# A minibinder against a Streptomyces DUF6879 protein

The starting design is a 63-residue helical minibinder that sets its first helix, the following loop and part of its second helix against a DUF6879 family protein from Streptomyces.

Target sequence: MPETYAPALVPERGERLVRETYRKDFRERSAALRDADSWKLERRQHFEEQGSPSRDALRRGDWEESLRLMHERGDALAAAAREDQRQGHAFHRVRVVEEPLTPYLQWELHSLRQQAQFGARVRVVSAESVAAVEQSGPLPELVVLGGRTLFNILYSDAGHPQGAIRFTEPDVVAEWEHYITSLYKSGEEIASYFERVVAHLPAPTRACRLDLAGLACPGTAPRRVVVGRHGSAMTPSSALRSTAPDPAP

Starting binder: MVSFADLSDEEIDKYLRGLARAYRFGNGDFDPHAEELLAAYARIAGESDPERRRRIREELAAI

Structure prediction before any mutation:
């Protein structure tokens, strides 16, 4: 069972870092890790991070190109995995998932499955399974580096990175690492979750013509599919009720 | 964009190690050339010929 109560996260016990300072500090601290593990708790269903050609293709609505670009980065992922192995470092991610999946999350789950093929340890936790601890608000975006540094990563409402609050007090870092570890233990391996939920889904940005009484578009995978690509599609809003001012997305 | 022309080999290795970890973590912005830089780093790691390694480092400096 995951913990029934999340630790406190008191901003005054940390140091606020603006985005550029956070990026440098994270890069330097993570590069120095040896014989130590890192843990990430990822709760948002949407991010507006930059710097991924695959994500850019997704923004353009080109799912096939997005997946092609994602798969081309295998050499980079292999190099990262060799470096982790050489340094005795393992990275763990707990991905909290709401269903139905946002387009970002559907795309990200492809990326996370690929990363797991190259040594990342990724488990999915349902948002329902943490609902009790989230009664006072969603779980934070967190990374713990080597049991010594905790970053609470900050985002705008739209999902743009805005720096972090860094914590280095040992009791704060240890409590959150233990909590993230407990969630990880309750999670489902990414390969299992992907096969069960994600592998059969149609392209996330394609307007599907399902309003034709269950007639599936031939080749609902991303292709030149007839029809819904140009915004003339009736909104699939009823299927995606999550676009209201509900939680992101 | 970081200019690799101003960095020692050790500083480049440390930067690429940190970049690789930041990339896998999805923390904050990726470097706009992160995947290209990591692919070049992978090529250096797999190359035993010193002259070819030097040429790959020159490609990094041009990014």
């Amino acid at each position: 069972m995951p913990e029934t109560y999340a630790p406190a996260l008191v901003p005054e016990r940390g140091e606020r870092l603006v985005r550029e300072t956070y990026r440098k500090d994270f890069r330097e601290r993570s590069a120095a890790l040896r014989d130590a593990d890192s843990w990430k708790l990822e709760r948002r269903q949407h991010f507006e991070e930059q710097g991924s050609p695959s994500r850019d293709a997704l923004r353009r609505g080109d799912w096939e190109e997005s997946l092609r670009l994602m798969h081309e980065r295998g050499d980079a992922l292999a190099a990262a995995a060799r470096e982790d192995q050489r340094q005795g470092h393992a990275f763990h991610r707990v991905r909290v998932v709401e269903e139905p999946l946002t387009p970002y999350l559907q795309w990200e789950l492809h990326s996370l499955r690929q990363q797991a093929q190259f040594g990342a340890r990724v488990r999915v936790v349902s948002a329902e399974s943490v609902a009790a601890v989230e009664q006072s608000g969603p779980l934070p975006e967190l990374v713990v580096l080597g049991g010594r540094t905790l970053f609470n990563i900050l985002y705008s409402d739209a999902g743009h990175p805005q720096g972090a609050i860094r914590f280095t007090e040992p009791d704060v870092v240890a409590e959150w690492e233990h909590y993230i570890t407990s969630l990880y233990k309750s999670g489902e391996e990414i390969a299992s979750y992907f096969e069960r939920v994600v592998a059969h889904l149609p392209a996330p940005t394609r307007a599907c013509r399902l309003d034709l009484a269950g007639l599936a578009c031939p080749g609902t995978a991303p292709r030149r599919v007839v029809v819904g690509r140009h915004g003339s599609a009736m909104t699939p809003s009823s299927a995606l009720r999550s676009t209201a001012p509900d939680p992101a997305p | 964009m970081v200019s690799f022309a101003d960095l020692s080999d050790e500083e480049i290795d440390k930067y690429l190690r940190g970049l690789a970890r930041a990339y896998r973590f999805g923390n904050g912005d990726f470097d706009p050339h992160a995947e290209e830089l990591l692919a070049a780093y992978a090529r250096i790691a797999g190359e035993s010929d010193p002259e070819r390694r030097r040429r790959i480092r020159e490609e990094l400096a041009a990014i």

On the first helix, binder Phe25 sits in a largely hydrophobic pocket, while nearby arginines pair with target Glu83 and Asp84. The loop runs past target Gln50, and the second helix meets target Arg73 and Ala76. All structures and outcomes here are computed rather than measured, so they may be mistaken.

## The second helix and its neighbours

The first candidate puts glutamine in place of Glu35, which rests against target Arg73. It ranks about level with the start, which remains the parent. The binder shifts and Gln35 meets target Pro53, suggesting that the charge is dispensable here.

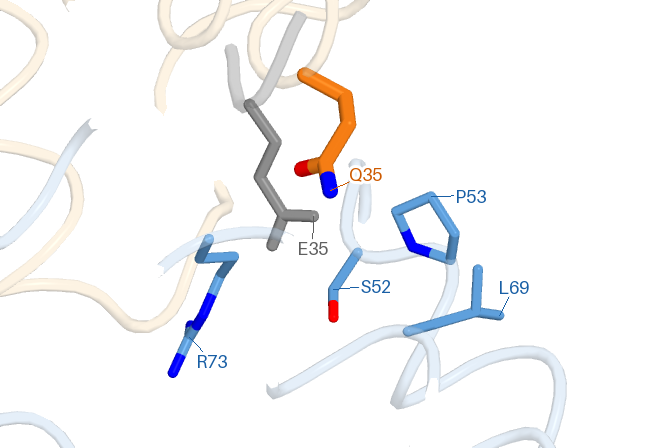
Glutamine (orange) in place of Glu35 (gray), with target Pro53 and Arg73 in blue. Only one of the repeated predictions is pictured each time, with dashes for its possible hydrogen bonds; the discussion ignores those that don't recur across predictions.

Next come aspartate in place of Arg17, arginine in place of Glu35, isoleucine in place of Leu38 and phenylalanine in place of Ala39. Arg17 holds target Ala31 and Glu83; the others lie by target Arg73 or Ala76. The candidate ranks far lower, with no reliable placement. Both charge reversals could face like charges, though neither is tested alone.

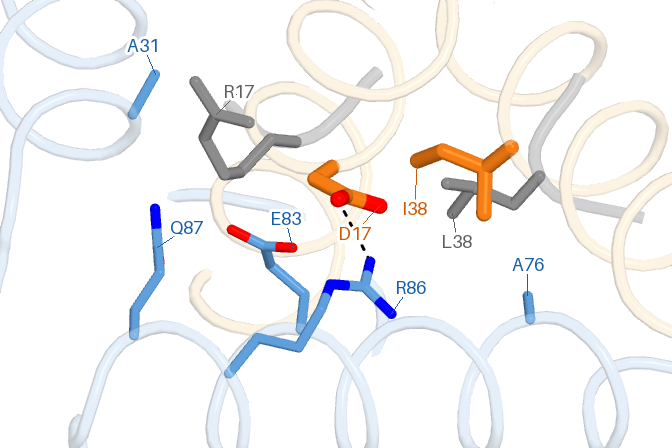
Aspartate in place of Arg17 and isoleucine in place of Leu38, with target Ala31, Ala76 and Glu83.

Serine goes in place of Gly28, a loop residue that grazes target Glu49, Tyr155 and Pro161. The ranking hardly moves, and glycine stays. Ser28 hydrogen-bonds to the backbone of target Gln50, but the shifted binder loses bonds to target Ala31 and Arg73, perhaps cancelling the gain.

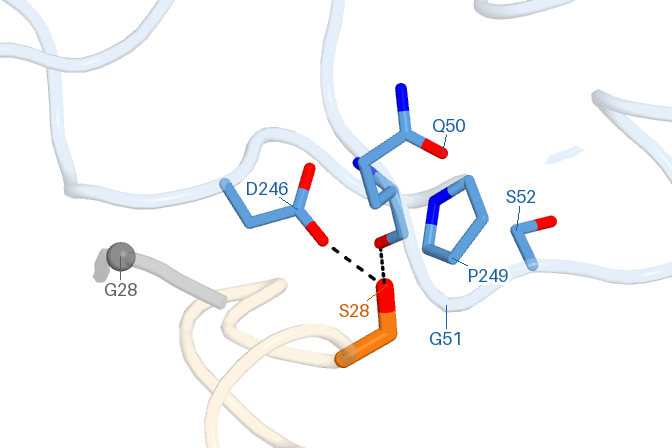
Serine in place of Gly28, superimposed near target Gln50, Gly51 and Ser52.

Serine in place of Ala42 alters a residue just within reach of target Asp75, Ala79 and Arg82. By the model, binding is about as likely, and the swap is dropped. Although the pose shifts, Ser42 remains equally peripheral, so its hydroxyl seems to add little.

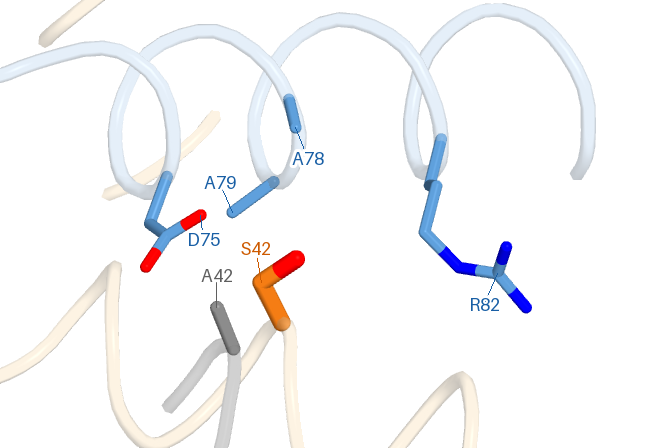
Serine in place of Ala42, beside target Asp75, Ala79 and Arg82.

## The loop

Proline now goes in place of Gly28, with its glancing contacts around target Glu49. This candidate ranks higher and becomes the parent. Pro28 only brushes target Glu49, Gln50 and Gly51, but the binder resettles, its Arg21 pairing with target Glu83. Proline's own contacts explain little; it may help by restricting the loop's shape.

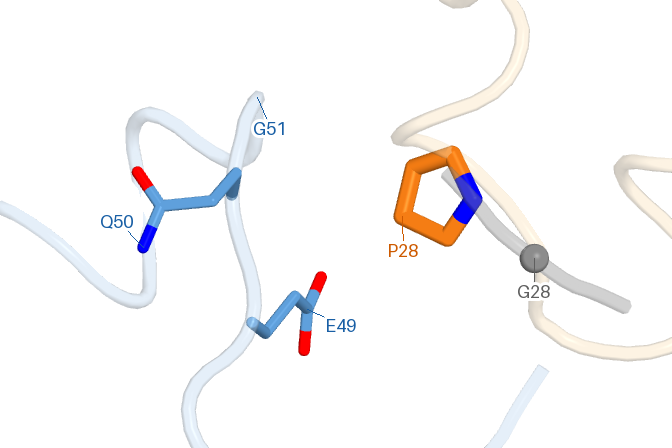
Proline in place of Gly28, superimposed near target Glu49, Gln50 and Gly51.

The next candidate has phenylalanine in place of Leu19, glutamate in place of Asp29, tyrosine in place of Phe30 and aspartate in place of Glu35. On the target, these respectively graze Arg27, pair with Arg19, lean on Arg23 and Phe26, and meet Arg73 and Ala76. It ranks lower. Glu29 keeps the salt bridge, but Tyr30 and Asp35 make only faint contact, so lost packing is a plausible cause.

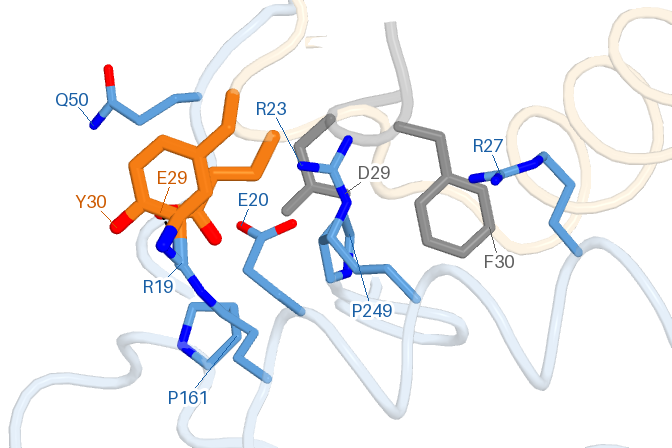
Glutamate in place of Asp29 and tyrosine in place of Phe30, with target Arg19, Arg23 and Gln50.

## The pocket and its rim

Alanine in place of Arg24 comes with tryptophan in place of Phe25 and glycine in place of Pro28. Arg24 pairs with target Asp84, Phe25 fills the pocket, and Pro28 skims target Gln50. The model finds this candidate less likely to bind. Trp25 still occupies the pocket, but Ala24 loses the salt bridge. That loss and the undoing of proline may both contribute.

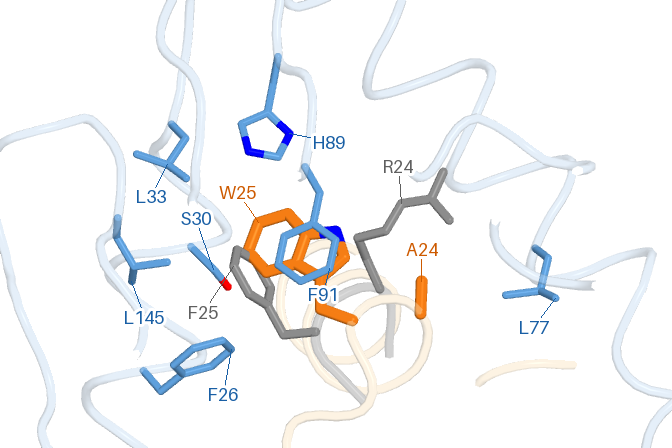
Tryptophan in place of Phe25 and alanine in place of Arg24, with target Phe26, Leu77 and Phe91.

Another candidate takes isoleucine in place of Arg17, threonine in place of Arg21, valine in place of Phe30 and asparagine in place of Leu38. Both arginines touch target Glu83, Phe30 meets target Phe26, and Leu38 covers target Ala76 and Ala79. It ranks far lower and finds no dependable pose. Shortening the arginines probably strips away rim contacts, but the other swaps could matter too.

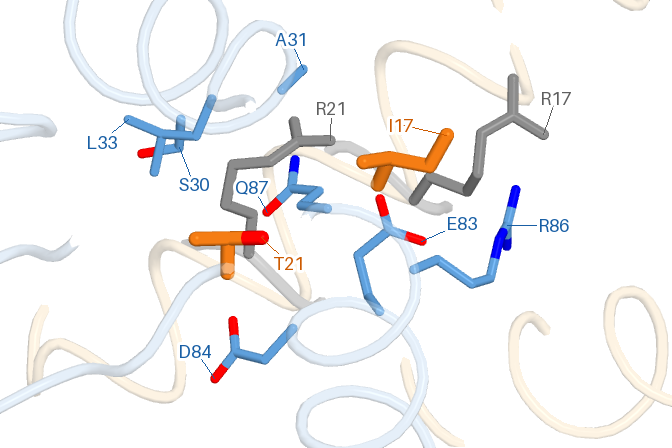
Threonine in place of Arg21 and isoleucine in place of Arg17, with target Ser30, Glu83 and Gln87.

Histidine in place of Arg24 and glutamate in place of Asp29 alter the partners of target Asp84 and Arg19. With them come valine in place of Leu19 and alanine in place of Pro32, which skim target Arg27 and Gly51. Predicted binding becomes far less likely. Both salt bridges vanish and Glu29 approaches target Glu49, suggesting an electrostatic penalty.

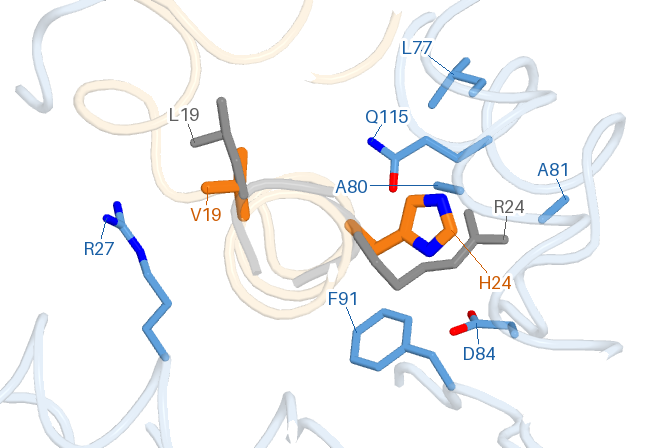
Histidine in place of Arg24 and valine in place of Leu19, with target Arg27, Ala80 and Asp84.

Isoleucine goes in place of Phe25, whose ring touches target Phe26, Ser38, His89, Phe91, Val143 and Leu145. The rank is essentially unchanged, and the parent stays. Ile25 keeps the aromatic neighbours and the backbone hydrogen bond to target Lys40, which apparently suffice.

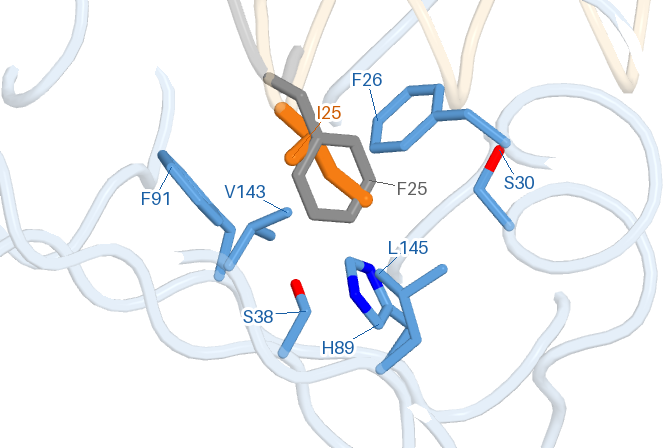
Isoleucine in place of Phe25, among target Phe26, His89 and Phe91.

Isoleucine in place of the pocket's Phe25 returns, with phenylalanine in place of Asn27, glutamine in place of Phe30 and leucine in place of Ala45. Asn27 has no stable partner, Phe30 lies on target Arg23 and Phe26, and Ala45 grazes target Arg82. The combination ranks higher and is carried forward whole. Phe27 covers target Tyr22, Arg23 and Phe26 as Gln30 lets go, and Leu45 settles against target Arg82. Since isoleucine alone is neutral, the new packing probably helps.

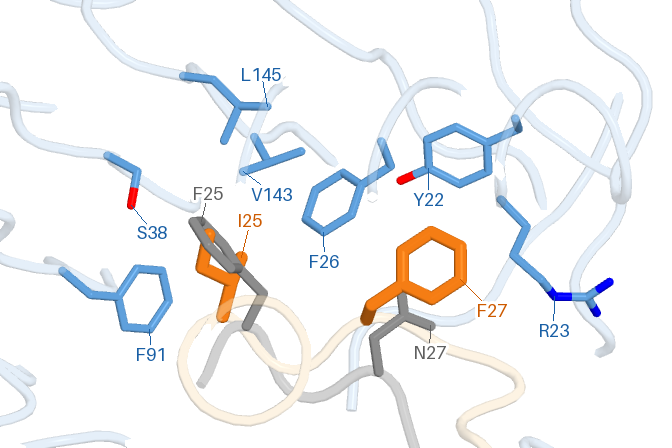
Isoleucine in place of Phe25 and phenylalanine in place of Asn27, with target Tyr22, Arg23 and Phe26.

This parent receives aspartate in place of Tyr15, phenylalanine in place of Tyr23, leucine in place of Arg24 and tyrosine in place of Ile25. On the target, these respectively skim Arg27, cover Ala76 and Leu77, pair with Asp84, and occupy the pocket. The result ranks far lower. Asp15 gains a salt bridge to target Arg27, but Leu24 cannot pair with Asp84, and Tyr25 loses target Phe26, His89 and Lys40. The central losses seem to outweigh the gain.

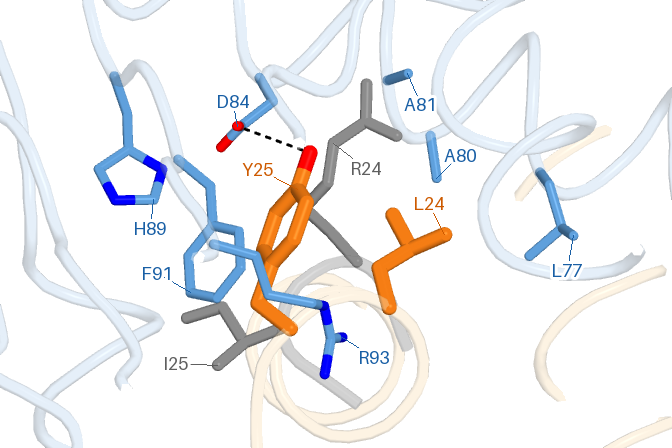
Tyrosine in place of Ile25 and leucine in place of Arg24, with target Leu77, Asp84 and Phe91.

## The flanking helical surfaces

Phenylalanine in place of Lys14 comes with alanine in place of Leu19 and lysine in place of Arg57. Of the old residues, only Leu19 reaches the target, faintly, at Arg27. By the model this candidate is more likely to bind, and it becomes the parent. Phe14 lies across target Glu28, Ala31 and Ala32, and in the shifted pose binder Arg17 and Arg21 bond to the backbone of that Ala31. Ala19 and Lys57 add no contacts, making the ring the likeliest contributor, though it is not tested alone.

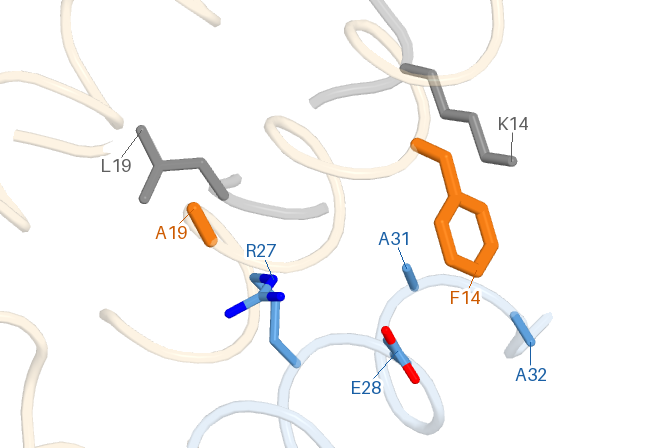
Phenylalanine in place of Lys14 and alanine in place of Leu19, with target Arg27, Glu28, Ala31 and Ala32.

Next are methionine in place of both Phe14 and Glu35, isoleucine in place of Pro32 and serine in place of Ala42. Their target partners include, respectively, Ala31, Arg73, Gln50 and Ala76. The ranking drops sharply. Ile32 finds target Gly51 and Ser52, but Met14 disengages, Ser42 scarcely makes contact, and Met35 meets Arg73 without a salt bridge. These losses probably add up.

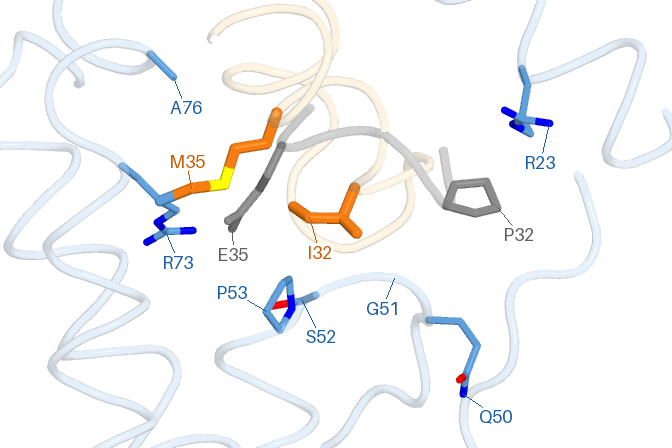
Methionine in place of Glu35 and isoleucine in place of Pro32, with target Gly51, Ser52 and Arg73.

Phenylalanine goes in place of both Ala19 and Tyr41, valine in place of Ala20 and proline in place of Glu35. The alanines graze target Arg27 and Ala80, Tyr41 rests on that Ala80, and Glu35 pairs with target Arg73. Modelled binding is far less likely, with no trustworthy pose to interpret. Proline may distort the second helix, or the added bulk may crowd the interface.

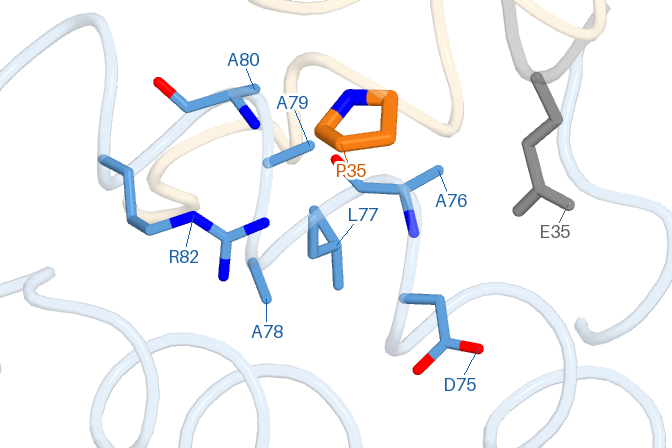
Proline in place of Glu35, overlaid on the parent's pose, with target Ala76, Leu77 and Ala80.

## The centre of the interface

This candidate carries lysine in place of Arg24, alanine in place of Ile25, tyrosine in place of Phe27 and threonine in place of Glu35. Arg24 and Glu35 pair with target Asp84 and Arg73, Ile25 fills the pocket, and Phe27 now lies against target Trp107 and Glu108. It ranks far below the parent and cannot be placed reliably. An underfilled pocket is one possible cause among several.

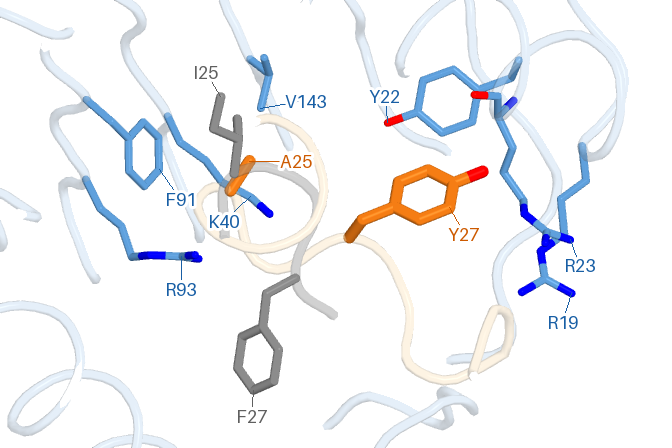
Tyrosine in place of Phe27 and alanine in place of Ile25, overlaid on the parent's pose, with target Lys40, Phe91 and Arg93.

Tyrosine goes in place of both Arg21 and Leu38, with isoleucine in place of Ala22. Arg21 bonds to target Asp84, Gln87 and the backbone around Ala31; Leu38 touches target Ala76 and Leu77, and Ala22 target Phe26. The candidate ranks far lower, without a convincing pose. Tyrosine is unlikely to reproduce arginine's network, and the larger side chains at 22 and 38 may not fit.

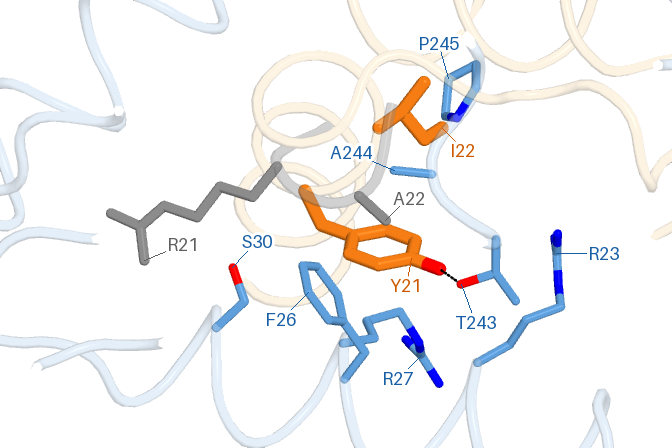
Tyrosine in place of Arg21 and isoleucine in place of Ala22, with target Phe26, Arg27 and Ser30.

## What the target asks of a binder

The best design is the parent that introduces Phe14, and it ranks far higher than the start. It carries Phe14, Ala19, Ile25, Phe27, Pro28, Gln30, Leu45 and Lys57.

Final binder: MVSFADLSDEEIDFYLRGAARAYRIGFPDQDPHAEELLAAYARILGESDPERRRRIKEELAAI

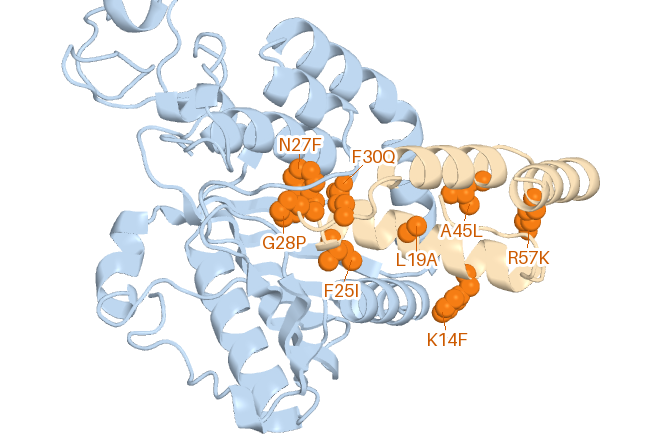
The final complex, with the target pale blue, the binder pale orange and changed side chains as orange spheres.

The predictions favor phenylalanine or isoleucine at binder position 25, in the pocket of target Phe26, His89 and Phe91, with its backbone bonded to target Lys40. Beside it they favor arginines at 21 and 24 for target Asp84, and at 17 for the backbone of target Ala31. Binder Asp29 and Glu35 answer target Arg19 and Arg73, although glutamine serves equally at 35 in the starting design.

Proline at binder position 28 is the only gain isolated by a single swap. Phenylalanines at 14 and 27 and leucine at 45 extend the packing, but their support, like that for the arginines, comes from combined swaps. With the same caution, the predictions disfavor replacing those arginines, putting alanine or tyrosine at 25, placing proline at 35, or adding bulk at 20, 22 and 38.